The target is an archaeal transcriptional regulator of the HxlR family, possibly a single domain of it: MKESLIETTYSTEWSGIWQVLGCKWTFHILRFLAVQDAQFNQIQTAIDGLPASTLSTRLKALEEERIVSRTVEDSSPPTVEYSLTEKGTELAAIIEQIEELESRYA

The starting binder is a nanobody, numbered sequentially rather than by an antibody scheme: QVQLVESGGGLVQAGGSLRLSCAASGSTSSIWLMGWYRQAPGKQRDFLAVISRVGDTIYADSVKGRFTISRDNAKNTAYLQMNSLKVEDTAVYYCAALDRSRPNSKYWGQGTQVTVSS

Folding the sequences together gives this model.
């Protein structure tokens, strides 16, 4: 394949984990799921001011990046529960270190 | 290793207040969250509240407005102020700490009994 200087040089697209790091709600969602697995409405209620449409979009993106796991529970009626993956748990702790850094130089 | 020691539990009349303390010792520099859970007999351990090093908090709906979590980073101690206590708040209360070096597990204290009588 002929490499193109233009194709590789000019990509500025955020991809992977970087897509989710630009959203202020990401850390709040991850911190809550670090303390308990939860259904959609439990997450929304726990985070003041989080719109349902924003939470839906964020959970989908987090699931696509394998940061959050979505599970259908065997209940009647069936329920959907969200949890952190191992990647998600490590990410939450890293983001907390970033907040601690900002606090030290605030 | 991190050790957590709870104190402040006891017997209280409904409508009363208690303040729980949880002192963390050992290798505490990588603890990023401290929190409180409780477990009533025959039930699962329930989340109550958590606080970060920078003071951000999350509460379970069942205790919002009645319980307040706080933290003294210099003492590595978390507190749970419990007001307007109800008989259904009777449980063993556990302190928990989340540690960056052990991302898939929590440190737990031994628990302190809170009994609310009518």
């Amino acid at each position: 394949m002929k490499e193109s200087l233009i194709e590789t040089t000019y990509s500025t697209e955020w991809s992977g984990i970087w897509q989710v790091l630009g959203c202020k709600w990401t850390f709040h969602i991850l911190r809550f799921l670090a303390v308990q697995d939860a259904q959609f409405n439990q997450i929304q209620t726990a985070i003041d001011g989080l719109p349902a449409s924003t939470l839906s979009t964020r959970l989908k993106a987090l699931e696509e990046e394998r940061i959050v796991s979505r599970t259908v529970e065997d209940s009647s009626p069936p329920t959907v529960e969200y949890s952190l993956t191992e990647k998600g748990t490590e990410l939450a702790a890293i983001i907390e270190q970033i907040e601690e850094l900002e606090s030290r130089y605030a | 290793q991190v050790q957590l020691v709870e104190s402040g539990g006891g017997l209280v009349q409904a409508g009363g207040s208690l303040r729980l303390s949880c002192a963390a010792s050992g290798s505490t520099s990588s603890i990023w969250l401290m929190g409180w859970y409780r477990q009533a007999p025959g039930k699962q351990r329930d989340f109550l509240a958590v606080i970060s090093r920078v003071g951000d908090t999350i509460y379970a709906d069942s205790v919002k407005g009645r319980f307040t979590i706080s933290r003294d980073n210099a003492k590595n101690t978390a507190y749970l102020q419990m007001n307007s206590l109800k008989v259904e708040d009777t449980a063993v209360y556990y302190c928990a700490a989340l540690d960056r070096s052990r991302p898939n597990s929590k440190y737990w204290g031994q628990g302190t009994q809170v009994t609310v009588s009518s």

The site is mostly helical. One stretch of the target offers Arg31, Phe32, Ala34 and Val35, and another sets Ala93 and Gln97 among the acidic Glu96, Glu99 and Glu100. Every structure and binding outcome here is computed, and none has been measured. Each candidate is compared with the reference, meaning the best design so far.

## Candidate 1: position 52

Is the predicted effect of S52N on affinity positive, negative, or null?

Result: Null. In the binder's CDR2, Ser52 only grazes target Glu96, whereas the amide of Asn52 hydrogen-bonds to Glu96 and Glu99. Binder Arg100, however, loses its hydrogen bond to target Gln97, which may offset the gain. The starting design remains the reference.

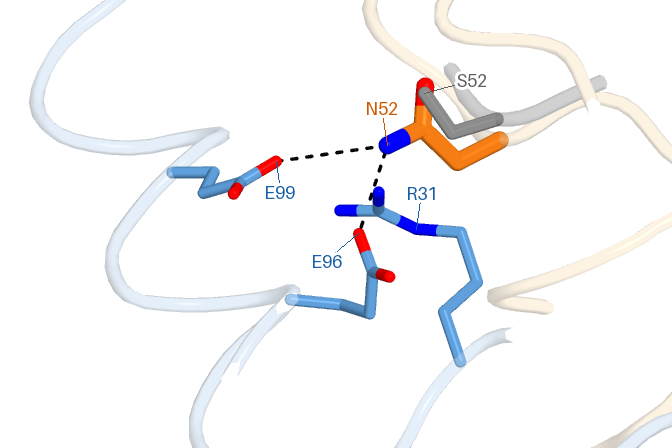
S52N beside target Arg31, Glu96 and Glu99, with the old side chain gray, the new one orange and target residues blue. In every panel, a dashed line is a polar contact in that particular model; a bond that most other predictions lack is treated as absent in the text.

## Candidate 2: positions 33 and 100

Could you check whether L33I with R100L gives the target a stronger predicted partner than the reference?

Result: No, a far weaker one. In the reference, Leu33 of CDR1 rests against target Arg31, while Arg100 of CDR3 lies along target Ala93 and Gln97 and hydrogen-bonds to the latter. Isoleucine branches closer to the backbone, and leucine lacks a polar tip. The candidate has no reliable modelled placement, and neither replacement can be singled out.

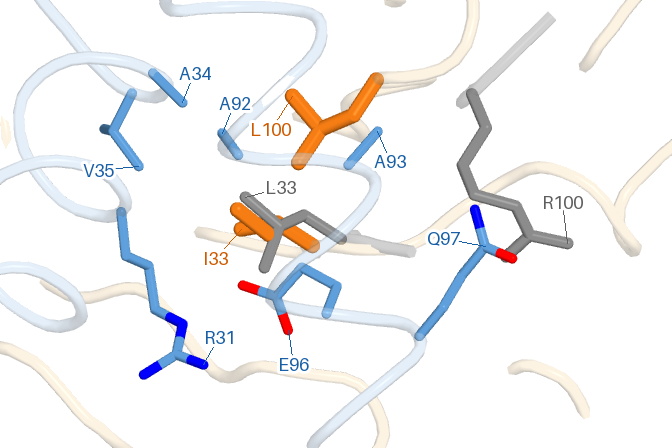
L33I and R100L, with target residues including Arg31, Ala93 and Gln97.

## Candidate 3: position 100

Might R100N make this a weaker binder in the predictions?

Result: Yes, weaker. Binder Asn100 still touches target Gln97 but gives up arginine's hydrogen bond and its contact with Ala93. New contacts from binder Asp61 to target Thr45 and binder Asn104 to target Thr89 do not compensate. Reach or positive charge probably matters here.

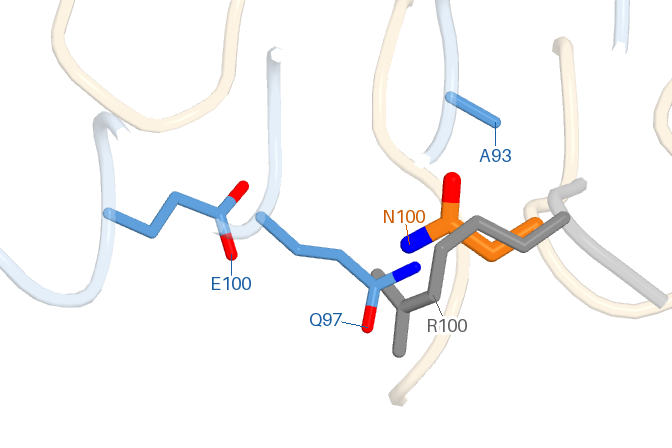
R100N near target Ala93, Gln97 and Glu100.

## Candidate 4: position 106

Is the modelled effect of K106G on affinity positive, negative, or null?

Result: Strongly negative. Lys106 in CDR3 only brushes target Ala34 and Val35, yet with glycine there the binder cannot be placed with confidence. Such light contact does not explain the drop, though glycine's flexibility may unsettle the loop.

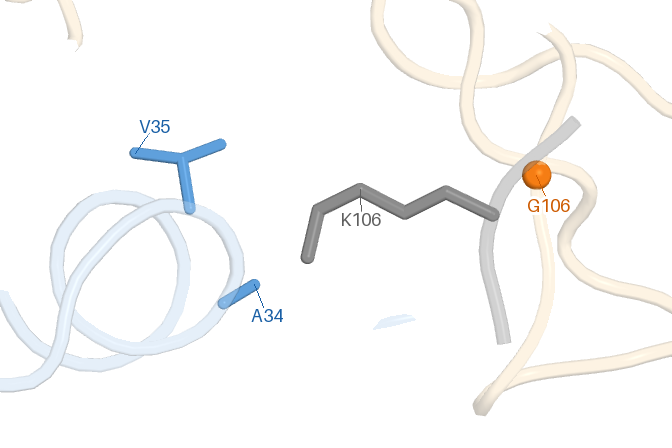
K106G near target Ala34 and Val35.

## Candidate 5: positions 56 and 105

Can you tell whether D56E with S105T gives the target a stronger predicted partner?

Result: No, an equivalent one. Asp56 in CDR2 forms a salt bridge with target Arg31 but sits near the like-charged Glu99. The longer Glu56 simply leans on Arg31, so losing an attraction and a repulsion may balance out. Neither serine nor threonine at CDR3 position 105 keeps a steady contact, although neighbouring Asn104 now meets target Thr89. The reference stands.

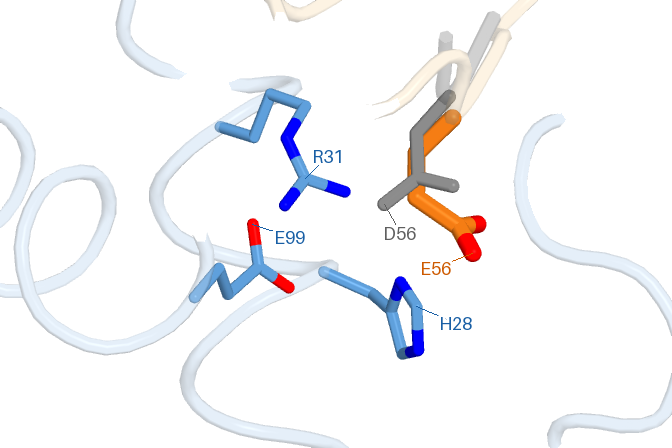
D56E near target His28, Arg31 and Glu99.

## Candidate 6: position 32

Would you expect W32M to make this a weaker binder?

Result: Not weaker, just equivalent in the model. Trp32 in CDR1 covers target Ala34, Ala92, Ala93 and Glu96, and the slimmer methionine keeps only Ala93 and Glu96. Binder Leu33 picks up target Glu96 and binder Asp61 meets target Thr45, while binder Arg100 loses its hydrogen bond to target Gln97. Tryptophan's full bulk seems dispensable, but the reference is unchanged.

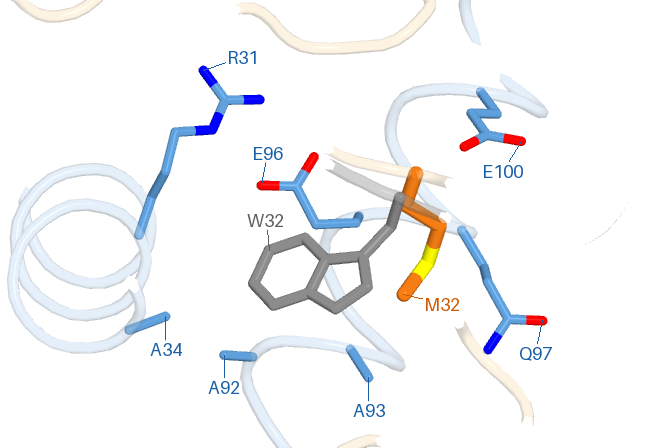
W32M, with target residues including Ala34, Ala92, Ala93 and Glu96.

## Candidate 7: position 100

Is the computed effect of R100S on affinity positive, negative, or null?

Result: Negative. Binder Ser100 scarcely reaches target Ala93 and Gln97, where arginine packs and makes a hydrogen bond. Binder Leu33 also slips off target Arg31. As with asparagine, a short, neutral side chain appears to be a poor substitute.

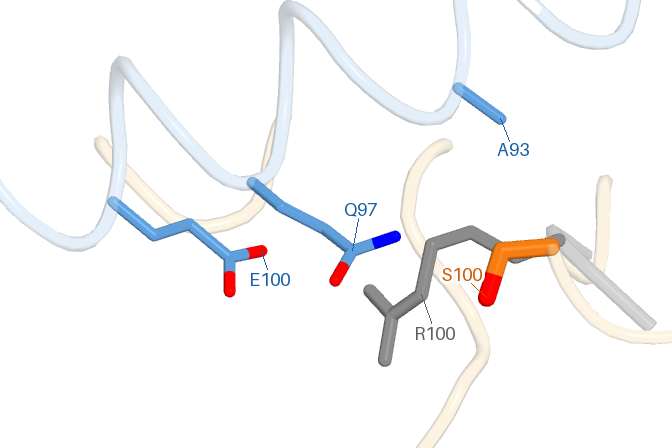
R100S near target Ala93, Gln97 and Glu100.

## Candidate 8: positions 52 and 56

If you have a moment, does S52W with D56N give the target a stronger predicted partner?

Result: No, a much weaker one. In CDR2, a large ring replaces the small serine beside target Glu96, and the charge that pairs with target Arg31 disappears. Crowding or the lost charge could be responsible, but the model settles on no trustworthy arrangement, and the two are not separated.

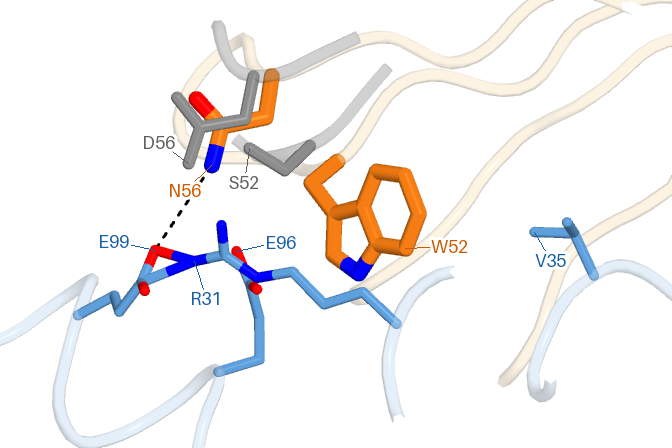
S52W and D56N near target Arg31, Val35, Glu96 and Glu99.

## Candidate 9: position 56

Could D56W make this a weaker binder in the model?

Result: Yes, weaker. Binder Trp56 trades the salt bridge for packing against target Arg31 and Glu96 and hydrogen bonds to Glu96 and Glu99. Yet binder Trp32 and Leu98 both leave target Ala34, and binder Leu33 leaves target Arg31. The large ring may win its local contacts by displacing the rest of the interface.

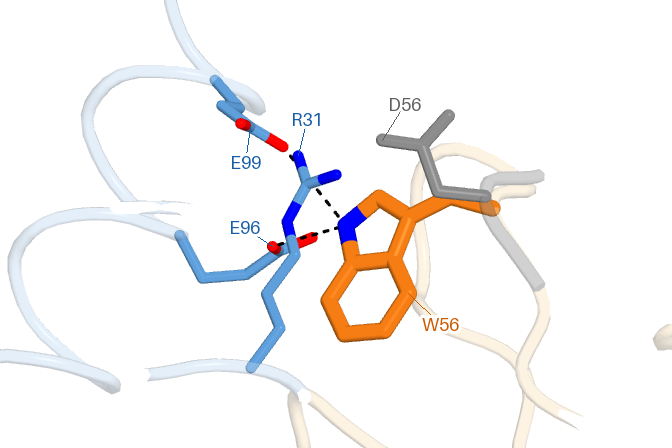
D56W near target Arg31, Glu96 and Glu99.

## Candidate 10: position 32

Is the predicted effect of W32Y on affinity positive, negative, or null?

Result: Positive. Binder Tyr32 keeps target Ala93 and Glu96 while releasing Ala34 and Ala92, and binder Asp61 gains target Thr45. Methionine shows these same changes without a benefit, so they do not explain the improvement. A smaller aromatic ring may simply fit better. W32Y is carried forward as the new reference.

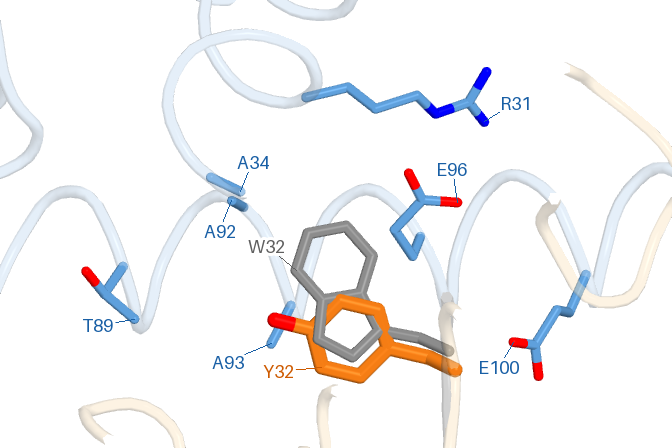
W32Y, with target residues including Ala34, Ala92, Ala93 and Glu96.

## Candidate 11: position 52

With Tyr32 now in the binder, could you check whether S52N gives the target a stronger predicted partner?

Result: Yes, a stronger partner. Binder Ser52 makes only glancing contact with target Arg31 and Glu96, while Asn52 hydrogen-bonds to Glu96, an amide being a natural donor to a carboxylate. Binder Asp56 loses some packing against target Arg31. This replacement is neutral alongside Trp32, so its value appears to depend on its surroundings. The reference now carries W32Y and S52N.

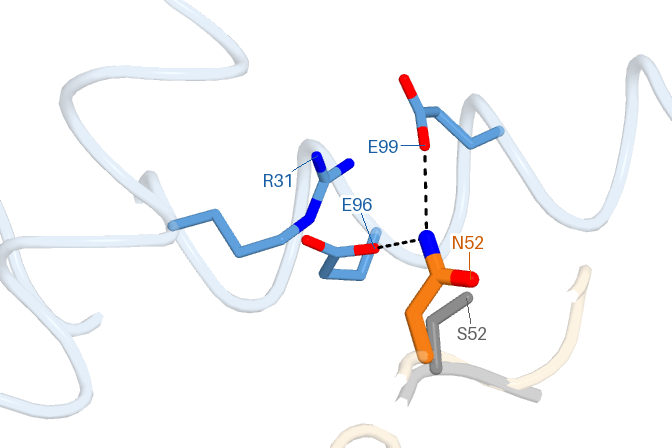
S52N near target Arg31, Glu96 and Glu99.

## Candidate 12: position 56

Might D56E on its own weaken predicted binding?

Result: No, it is about equivalent. Like aspartate, binder Glu56 forms a salt bridge with target Arg31, but it lies near the negative charge of Glu96 as well as Glu99. The extra length brings no evident advantage, and Asp56 stays.

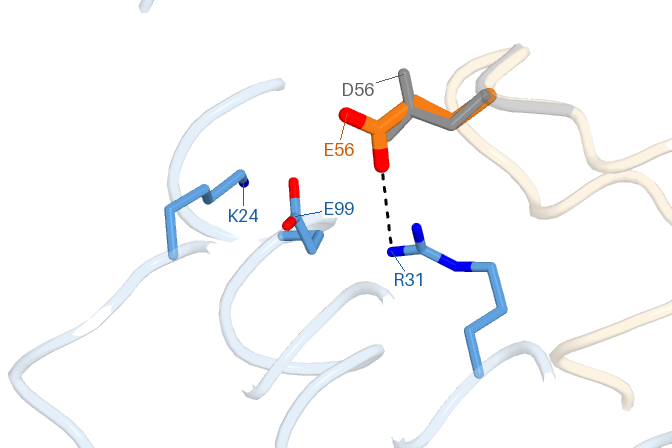
D56E near target Lys24, Arg31 and Glu99.

## Candidate 13: position 103

Is the modelled effect of P103V on affinity positive, negative, or null?

Result: Null. Pro103 in CDR3 sits against target Thr89 and Glu90, and valine retains only Thr89. Neither the Glu90 contact nor proline's rigid ring seems essential. The reference keeps proline.

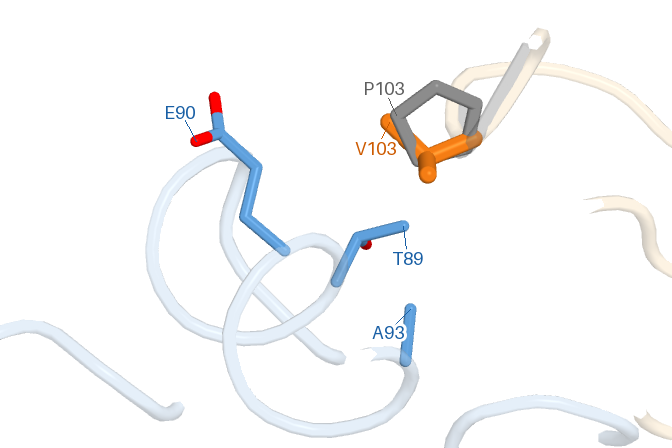
P103V near target Thr89, Glu90 and Ala93.

## Candidate 14: position 33

Can you tell whether L33W gives the target a stronger predicted partner?

Result: No, a far weaker one. Binder Trp33 keeps leucine's contact with target Arg31 and adds Val35, but its neighbours rearrange. Binder Tyr32 moves off target Ala93, packing on Glu100 and hydrogen-bonding to Glu99. Binder Arg53 exchanges packing on target Glu100 for a salt bridge, and binder Asn52 loses its bond to target Glu96. The ring is probably too large for the existing fit.

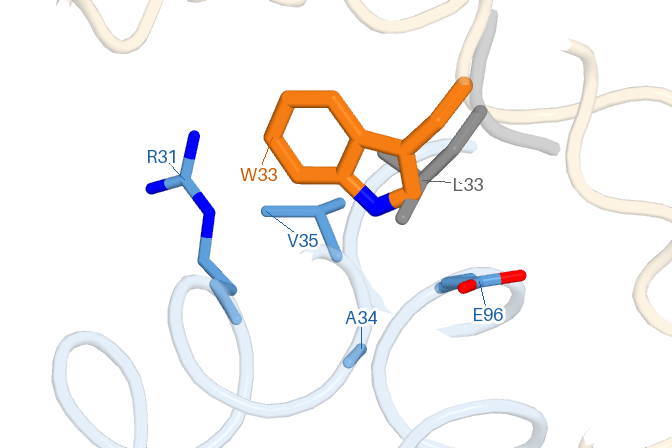
L33W near target Arg31, Ala34, Val35 and Glu96.

## Candidate 15: positions 104 and 105

Would you expect N104G with S105E to make this a weaker binder?

Result: Not weaker; it is predicted to be stronger, in fact. Asn104 in CDR3 touches and hydrogen-bonds to target Glu86, whereas Gly104 merely skims Thr89. Binder position 105 has no lasting contact as either serine or glutamate. The contacts do not account for the gain, which might come from a changed loop shape, and neither replacement can take sole credit. Both join the reference.

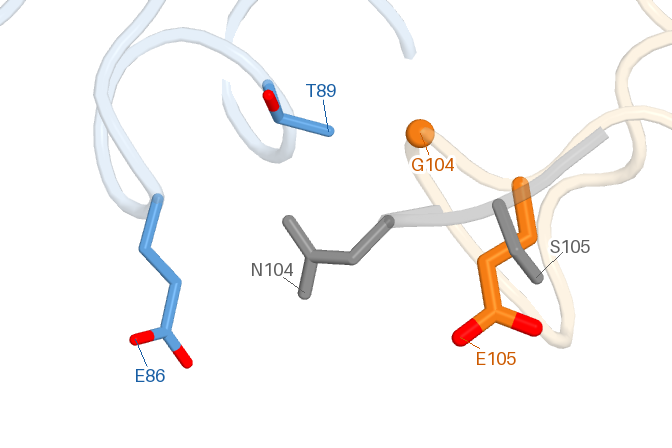
N104G and S105E near target Glu86 and Thr89.

## Candidate 16: position 52

Is the computed effect of N52H on affinity positive, negative, or null?

Result: Strongly negative. Binder His52 preserves asparagine's hydrogen bond to target Glu96 and adds both packing and a hydrogen bond with Arg31. In CDR3, Arg100 gains target Glu96 and Pro103 gains target Ala93. However, binder Tyr32 leaves target Ala93, and binder Arg53 and Val54 both leave target Glu100. A ring here seems to shift the binder out of its favoured position, so Asn52 stays.

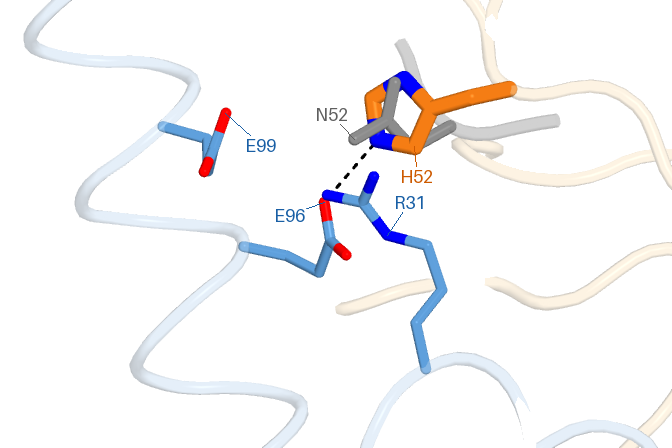
N52H near target Arg31, Glu96 and Glu99.

## What this target wants

The best design is candidate 15, carrying W32Y, S52N, N104G and S105E: QVQLVESGGGLVQAGGSLRLSCAASGSTSSIYLMGWYRQAPGKQRDFLAVINRVGDTIYADSVKGRFTISRDNAKNTAYLQMNSLKVEDTAVYYCAALDRSRPGEKYWGQGTQVTVSS

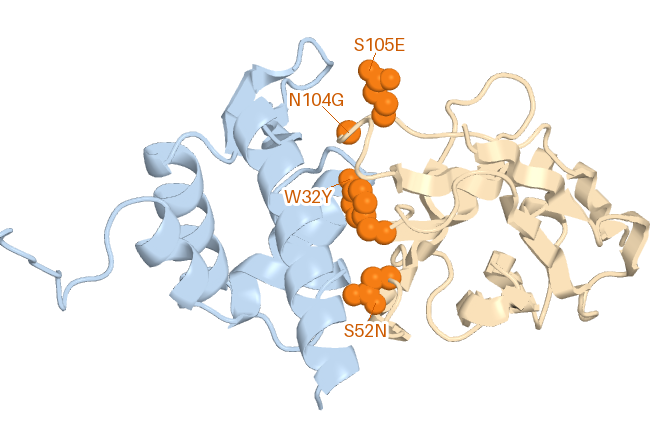
The whole final complex, with the target pale blue, the binder pale orange and side chains that differ from the start as orange spheres.

This design is predicted to bind far better than the start, with a confidently modelled interface. Binder Leu33, Phe47, Val50, Ile58 and Leu98 supply nonpolar packing across target Arg31, Phe32, Ala34 and Val35. From the framework, Tyr37 and Lys64 hydrogen-bond to the backbone of target Val35 and Thr45 respectively, and Lys64 also pairs with target Asp48. Of these binder positions, only 33 is varied.

Along the acidic helix, the predictions favor tyrosine at binder position 32, against target Ala93 and Glu96, together with a compact hydrogen-bond donor, asparagine, at 52. They favor the long, positive Arg100, which in the final model lies on target Gln97 and forms a salt bridge with Glu100, a residue that binder Arg53 and Val54 also touch. In CDR3, they favor Gly104 and Glu105 as a pair, and keeping Lys106, which ends up against target Val35. Binder position 56 tolerates either acid, although its salt bridge is absent from the final model, and 103 accepts proline or valine.

The predictions argue against tryptophan at binder positions 33 and 56, histidine at 52, short neutral residues at 100 and glycine at 106. Above all, they disfavor bulky side chains that add contacts locally while pulling their neighbours off the target.